# Editing a minibinder against a Brevundimonas DUF159 protein

The target was a DUF159 family protein from Brevundimonas.

Target sequence: MPFEWQDGRIPNDLGPKPSLKIRDLGLVVRLNGGRLVGSMSPWAWSAPNGKPVFNFRSEGRDFAGSDRVLILATGFYEHSTPRKPGVKLMDRFFFTMRDQPWHWIAGIVKDGCFSILTTEPGLDIAPFHKRSVVPLAPTDGVEWLTLSRDEAEIFAPLPENTLEVRVIRRDGIQRAADPAKPVPADEGGLLQGL

Starting minibinder: MTEEEELLLFKAVVRALLNYYKLEEDPEVRELMEKIIFDPEMTEEDVLRELDEALKGKYTVEVEKYYEKDYDGGDVPDFEMQLKKNN

Predicted complex (target, then binder):
């Protein structure tokens, strides 16, 4: 699939952790018998062929019978092939929900592990990546847990300007500080020399 | 799980709880919901106290904490929450 990743390199880092890897514990919320349950869950379950399943395409599927979860995130990364020839490092972008310190990402659990859903990108993501996670505002996440809204409405692209993008790296050039790689507390050290 | 992650998860569960019970129509609850999101100084105890005040005796907040083993055998806390409507 176009978004499969190699071990140790995950294009969608979930906050609040600086970098979430396969089987790292994410913070999740689910509904169980009328109770809200917050817990930690490893990212990715194993497919029958042994490959990790980090994401799951939402198109053409029915999630009413799925173990739906919300993943707590302060932002998420997307990567894409650089446009400049000869550049080996992927372009790297960090998205946050405008005016929110955190947001949900829609997912499902299988075998005690979560996978995030993907869908067609909205206008904020499309210039940077061909697929989108399903970010939900803090006020909207419970509708995914209960399916109290139609799935097509939940998965609809977010309105333009809902997300902010920080271009971390483009065409091999670092453009901004990477939240996953914080600068030491001293006066800047080797912070890119920028 | 760090203390900071635990607090953030706790706050997120409370936020989801209030949405699940559709309590945001009450302006005091709505103000609390924003404070939970935006005030990093609120502790778990602060959240519970202010939640009890905002609910005005209409609900009892039930919170259970328990521990599960992670894949490496370490303990991770789980939060289980509900509101029970008072008579």
């Amino acid at each position: 699939m176009p978004f499969e990743w190699q071990d140790g390199r995950i294009p969608n880092d979930l906050g609040p952790k600086p970098s979430l890897k396969i089987r790292d514990l994410g913070l999740v919320v689910r509904l169980n018998g009328g109770r809200l349950v917050g817990s930690m869950s490893p990212w990715a379950w194993s497919a029958p062929n042994g490959k990790p399943v980090f994401n799951f395409r939402s198109e053409g599927r029915d999630f009413a019978g799925s173990d739906r979860v919300l993943i707590l995130a302060t932002g998420f990364y997307e990567h894409s092939t650089p446009r400049k020839p000869g550049v080996k490092l992927m372009d790297r972008f960090f998205f946050t929900m405008r005016d929110q310190p955190w947001h949900w990402i829609a997912g499902i659990v299988k075998d005690g592990c979560f996978s995030i859903l993907t869908t067609e990108p909205g206008l904020d993501i499309a210039p940077f990546h061909k697929r989108s996670v399903v970010p939900l505002a803090p006020t909207d996440g419970v509708e995914w847990l209960t399916l109290s809204r139609d799935e097509a409405e939940i998965f609809a692209p977010l309105p333009e300007n809902t997300l902010e993008v920080r271009v971390i790296r483009r065409d091999g050039i670092q453009r901004a500080a990477d939240p996953a790689k914080p600068v030491p507390a001293d006066e800047g050290g080797l912070l890119q020399g920028l | 799980m760090t203390e900071e992650e635990e607090l953030l998860l706790f706050k997120a569960v409370v936020r989801a709880l209030l949405n699940y019970y559709k309590l945001e129509e009450d302006p005091e609850v709505r103000e609390l919901m924003e404070k939970i999101i935006f005030d990093p100084e609120m502790t778990e105890e602060d959240v519970l106290r202010e939640l009890d005040e905002a609910l005005k005796g209409k609900y009892t907040v039930e919170v259970e904490k328990y521990y599960e083993k992670d894949y490496d055998g370490g303990d991770v806390p789980d939060f289980e929450m509900q509101l029970k409507k008072n008579n």

All structures here were computer models, and every effect on binding was predicted from them rather than measured.

## A16L

Ala16, in the binder's first helix, rested against the target's Leu36. With leucine there, computed binding stayed about level, and the starting design was retained. The longer side chain reached the target's Val29, Leu70, Trp104 and Gly141, but the binder's Tyr20 lost touch with Leu36, so gains and losses may have cancelled.

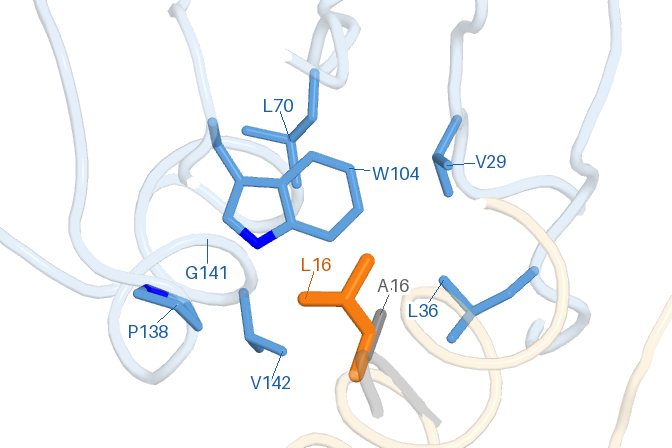
A16L, with the old side chain in gray, the new one in orange and target residues, including Val29, Leu36 and Trp104, in blue. In every panel, a dashed line is a polar contact in that particular model; only those that persist from model to model count as bonds in the text.

## Y71E+V76W+D78V

The binder's loop residue Tyr71 touched the target's Pro42, while Val76 and Asp78, in its second strand, met the target's Met40 and Ser39. Computed binding went up, making this variant the best design so far. Trp76 spanned the target's Leu25 and Met40, Val78 stayed on Ser39, and Glu71 had no lasting partner. Burying more nonpolar surface plausibly helped, though no single edit could be credited.

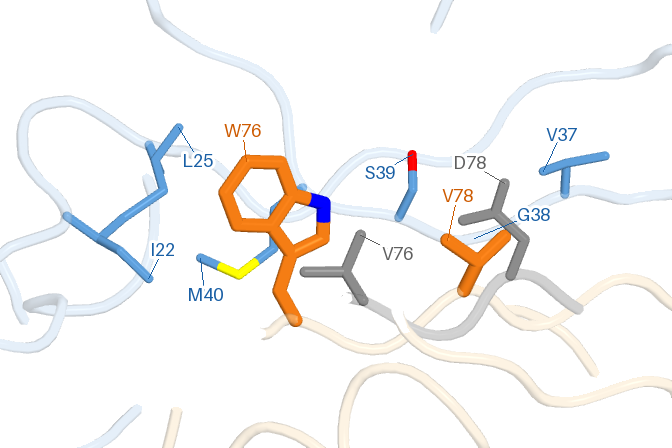
V76W and D78V beside the target's Leu25, Ser39 and Met40.

## L9V+L17F+D72S

In the first helix, Leu9 lay across the target's Leu27, Gly38 and Ser39, and Leu17 grazed Leu36. The binder's loop residue Asp72 brushed the target's Lys21. Computed binding went down sharply, and the edits were dropped. In a shifted pose, Val9 reached only Leu27, Phe17 pressed on Leu36, and Ser72 made no consistent contact. Shortening one leucine and enlarging another may have unseated the helix.

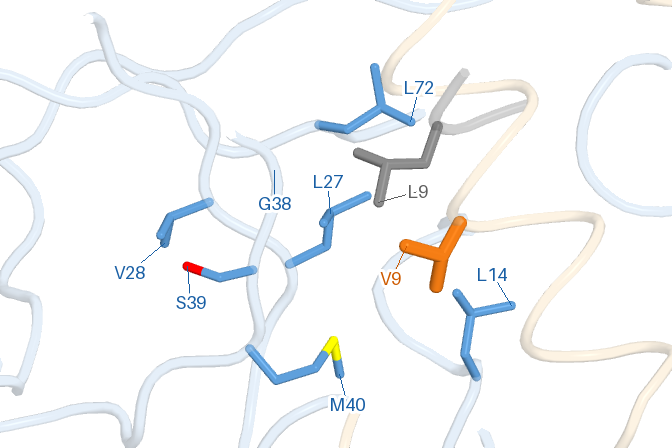
L9V among the target's Leu27, Gly38 and Ser39.

## L17H

This edit changed only Leu17, the first-helix residue that skimmed the target's Leu36. Computed binding fell far below that of the best design so far, so leucine stayed. The variant could not be placed reliably on the target, leaving no contacts to interpret. One possibility is that leucine supported the binder's own fold in a way that a polar ring could not.

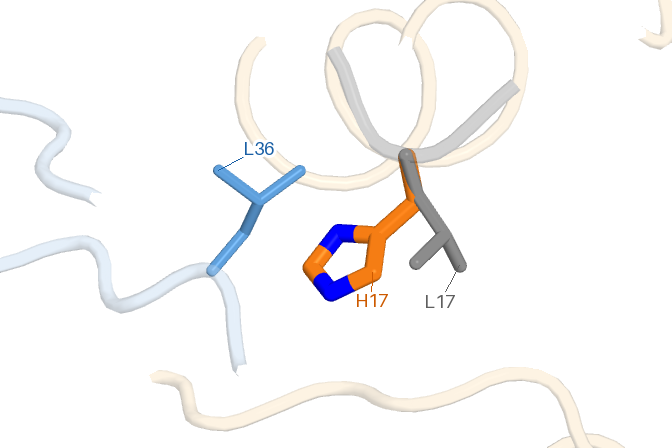
L17H with the target's Leu36.

## W76F

Trp76, in the second strand, covered the target's Leu25 and Met40. Phenylalanine left computed binding essentially unchanged and was not adopted. The smaller ring kept Met40 but no longer reached Leu25, suggesting that the Leu25 contact was dispensable.

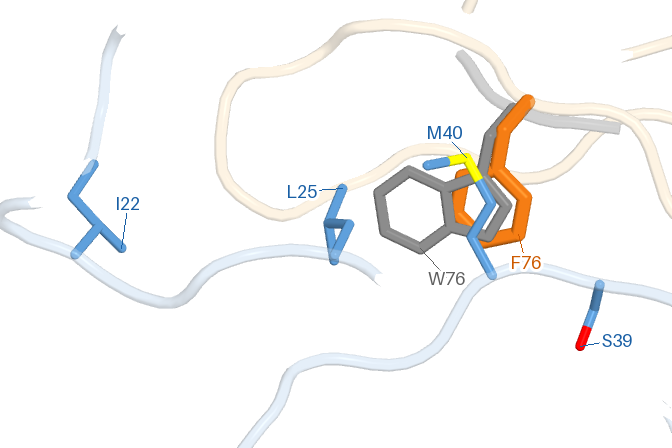
W76F near the target's Leu25 and Met40.

## R15I

Arg15, in the first helix, leaned on the target's Trp102. Isoleucine sent computed binding up, and the edit joined Y71E+V76W+D78V in the best design so far. Ile15 touched the target's Leu72, Trp102 and Trp104. The binder also shifted: its Leu8 met the target's Phe3, its Glu24 met Thr139, and its Asn19 formed a hydrogen bond to the backbone of Pro138. A compact hydrocarbon probably suited this oily, aromatic patch better than a long, charged side chain.

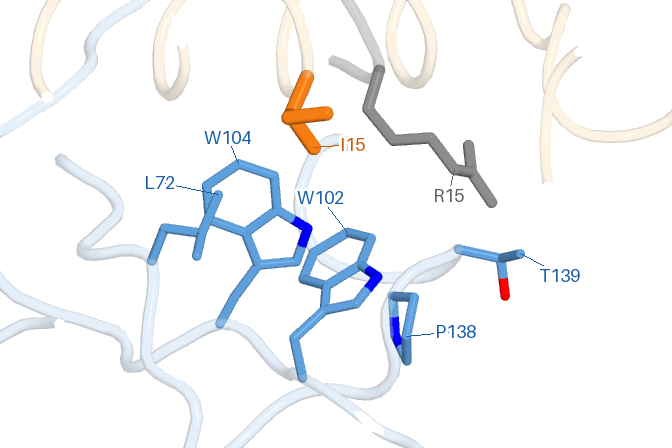
R15I beside the target's Leu72, Trp102 and Trp104.

## W76F+F79H+Q82Y

Along the second strand, Trp76 contacted the target's Leu25 and Met40, Phe79 shared a backbone hydrogen bond with Gly38, and Gln82 lay against Arg35. Computed binding hardly moved, and none of the edits was kept. His79 preserved the hydrogen bond, Tyr82 remained on Arg35, and Phe76 only skimmed the target's Ser39 and Met40. Backbone pairing does not require a particular side chain, which may explain the tolerance at position 79.

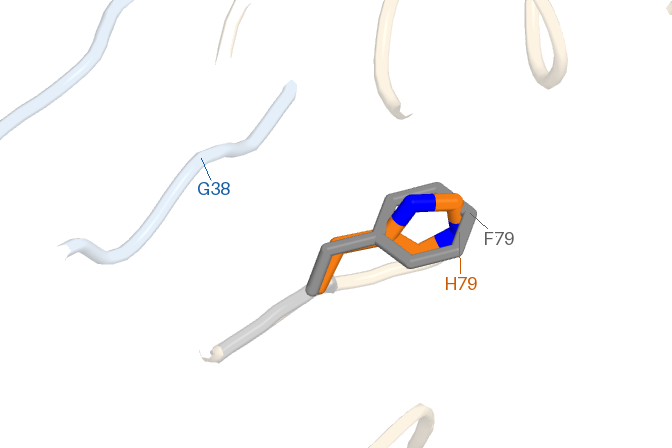
F79H next to the target's Gly38.

## M1V+L17Y+I37Y

The binder's Met1 touched the target's Met40, and Leu17 just reached Leu36. Ile37, in the second helix, sat against the target's Phe3, Leu72 and Trp102. Computed binding went down steeply, and the variant was set aside.

Val1 kept Met40, and Tyr17 met Leu36. Tyr37 lay along the target's Gln100, Pro101, Trp102 and Pro138, forming hydrogen bonds to Gln100 and the Trp102 backbone. However, the pose moved, and the binder's Ile15 lost the target's Leu72 and Trp104. The new bonds apparently could not offset the disturbed packing, for which either tyrosine might have been responsible.

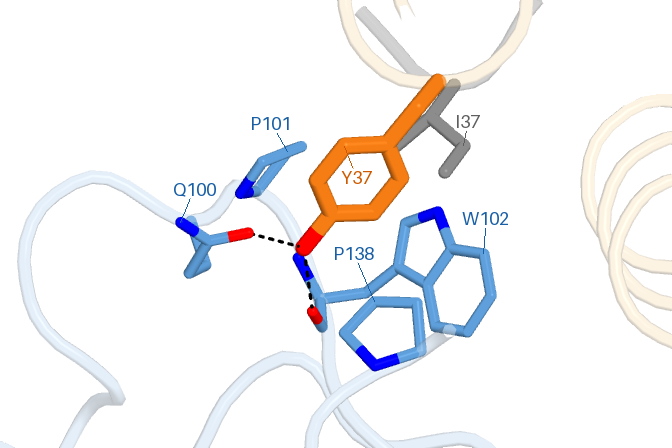
I37Y near the target's Gln100, Pro101, Trp102 and Pro138, with the old binder overlaid on the new pose.

## A16L+Y20V+E24F

By now the binder's Ala16 nestled among the target's Val29, Leu36 and Trp104. One helical turn along, Tyr20 covered the target's Leu31, Leu36 and Val142, and Glu24, in the following loop, touched Thr139. Together the edits brought computed binding down and were discarded.

The binder shifted, with Leu16 extending to the target's Leu70, Gly141, Val142 and Leu145. Val20 scarcely reached Val142, and Phe24 found no stable partner. Since A16L alone had been neutral in the starting design, losing the Tyr20 ring was a plausible cause, though this variant did not isolate it.

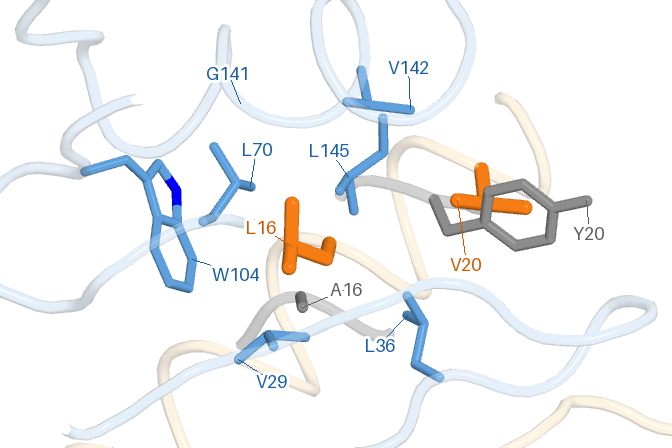
A16L and Y20V among the target's Val29, Leu36, Trp104 and Val142.

## K11I+E34Y+E80L

Lys11, in the first helix, touched the target's Phe3, and Glu34, in the second, touched Pro101. The binder's strand residue Glu80 formed a salt bridge with the target's Arg35 and also met Val37. Computed binding held steady, so the best design so far stood. Ile11 contacted the target's Arg9 instead, Tyr34 stayed on Pro101, and Leu80 lay against Arg35 and Val37. Nonpolar contact may have substituted for the salt bridge.

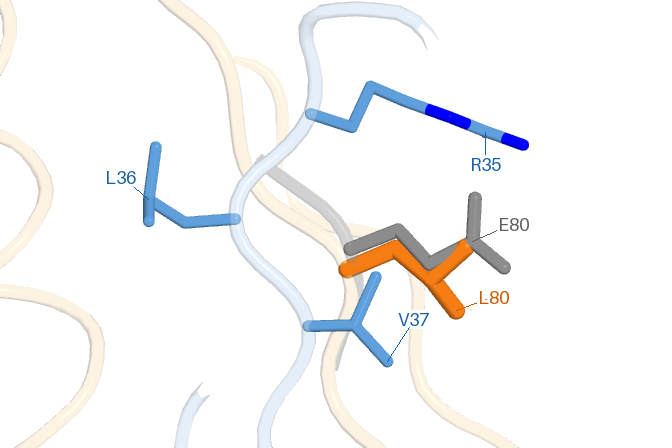
E80L alongside the target's Arg35, Leu36 and Val37.

## L17F

The binder's Leu17, in glancing contact with the target's Leu36, became phenylalanine with no accompanying edits. Computed binding went down, and leucine was retained. Phe17 made equally little contact with Leu36, while elsewhere the binder gained some contacts and its Ile37 lost the target's Leu72. These changes did not clearly explain the decline. Taken with the histidine and tyrosine variants, the result suggested that rings fitted poorly at this position.

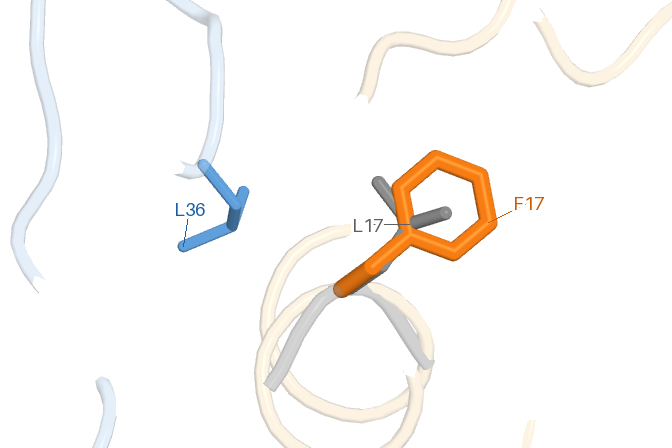
L17F beside the target's Leu36.

## A16F+E64Y+P77T

The binder's Ala16 faced the target's Val29, Leu36 and Trp104. Glu64, in the first strand, made a salt bridge to the target's Arg35, and Pro77, in the second, lightly touched Gly38, Ser39 and Met40. The combination lowered computed binding and was not carried forward.

Phe16 kept Leu36 but exchanged Val29 and Trp104 for the target's Leu70, Gly141, Val142 and Leu145, and the binder's Ile15 also lost Trp104. Tyr64 had no persistent contact, while Thr77 sat much as proline had. Crowding by the ring, loss of the salt bridge or both could have been the cause.

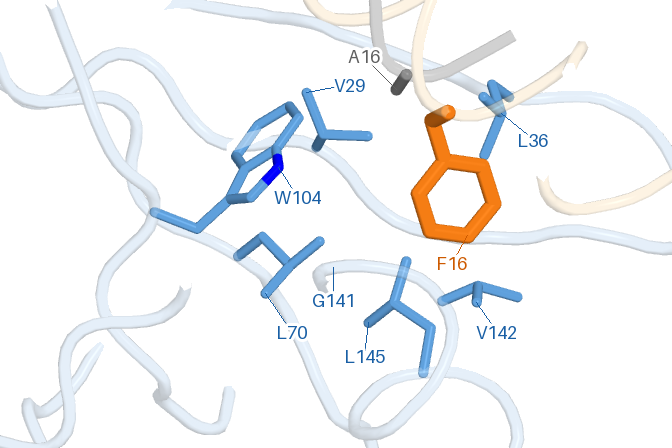
A16F among the target's Leu36, Leu70, Trp104 and Leu145.

## L8W+A12Y+E80M

In the first helix, Leu8 touched the target's Phe3 and Ala12 touched Leu72, while the binder's Glu80 engaged Arg35 and Val37. Computed binding dropped, and all three original residues stayed.

Trp8 left Phe3 for the target's Leu14, Gly15 and Pro16. Tyr12 contacted the target's Leu27 and Leu72, with hydrogen bonds to Asn12 and the Leu72 backbone. Met80 kept both neighbours without the salt bridge. Losing that bridge had been tolerated in the variant containing E80L, so excess bulk on the helix seemed the likelier problem.

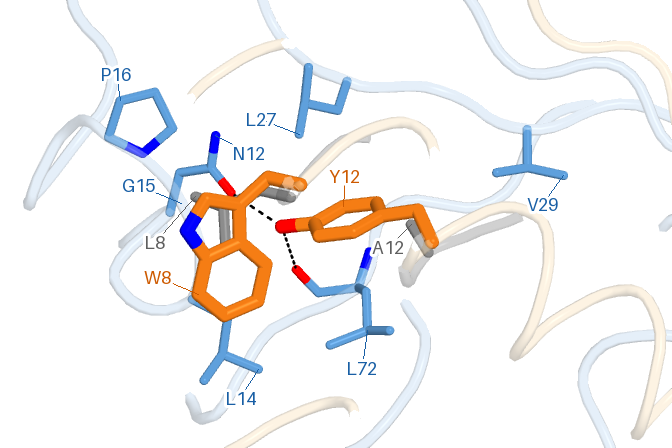
L8W and A12Y near the target's Asn12, Leu14, Pro16 and Leu72.

## Y20D

Tyr20, in the first helix, lay over the target's Leu31, Leu36 and Val142. With aspartate, computed binding went down, and the edit was rejected. Asp20 still touched Leu36 and Val142 but lost Leu31, and the binder's Ala16 parted from the target's Val29. A short, charged group was probably a poor cover for this hydrophobic surface, consistent with the decline in the variant that carried a small valine here.

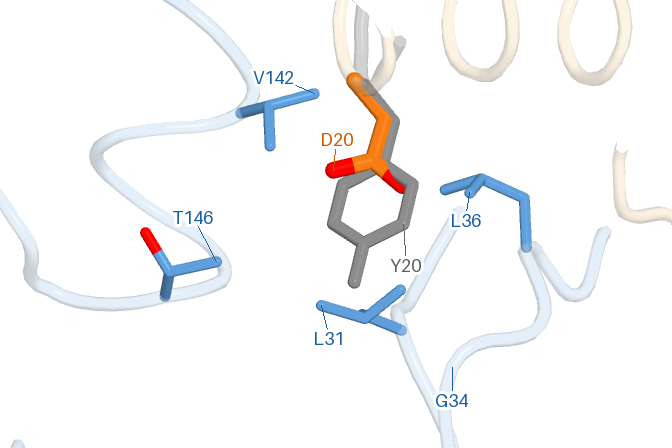
Y20D facing the target's Leu31, Leu36 and Val142.

## P40R

Pro40, in a binder loop, had no regular contact with the target. Arginine made no appreciable difference to computed binding, so proline remained. Arg40 reached the target's Pro2, but a peripheral contact with a possibly mobile chain end likely offered little.

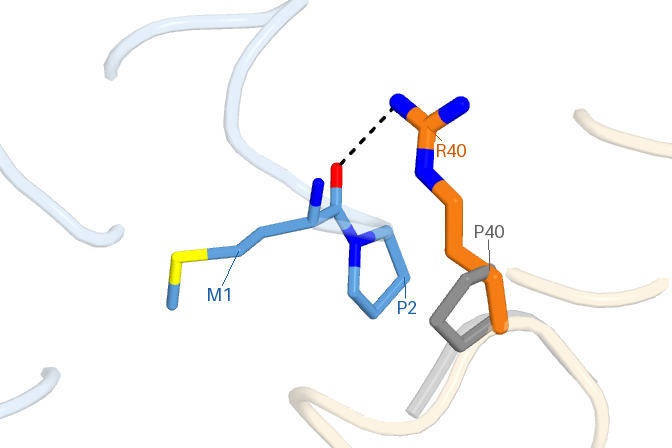
P40R near the target's Met1 and Pro2.

## The best design overall

The best design carried R15I+Y71E+V76W+D78V. Its computed binding was far above that of the start, and its interface was predicted with confidence.

Final sequence: MTEEEELLLFKAVVIALLNYYKLEEDPEVRELMEKIIFDPEMTEEDVLRELDEALKGKYTVEVEKYYEKDEDGGDWPVFEMQLKKNN

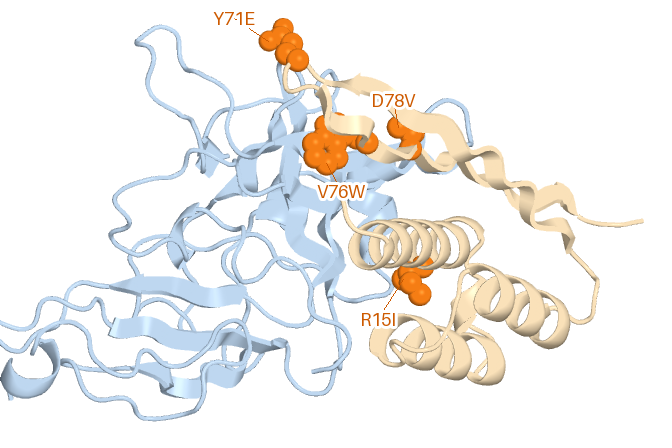
The final complex, with the target in pale blue, the binder in pale orange and the side chains that differ from the start as orange spheres.

## What this target wants from a binder

The predictions favored a largely hydrophobic first helix fitted closely to the target. The clearest gain came from isoleucine at binder position 15, against the target's Leu72, Trp102 and Trp104. A broad side chain, Tyr20, was preferred over the target's Leu31, Leu36 and Val142. The best design also kept leucines at 8 and 9, alanines at 12 and 16, a hydrogen-bonding Asn19 and, on the second helix, a nonpolar Ile37, although their individual importance was less certain.

The binder's second strand paired with the target's Gly38 and Leu36 through the backbone at positions 79 and 81, and it tolerated varied side chains. Either tryptophan or phenylalanine served at 76, beside the target's Met40. Of the salt bridges to the target's Arg35, the one from Glu80 appeared replaceable, while the one from Glu64 may have mattered.

The predictions disfavored rings at binder position 17 and short side chains at 20. On weaker evidence from combined edits, they also argued against shrinking Leu9 or placing bulky aromatics at 8, 12, 16 or 37, where new contacts came with lower computed binding.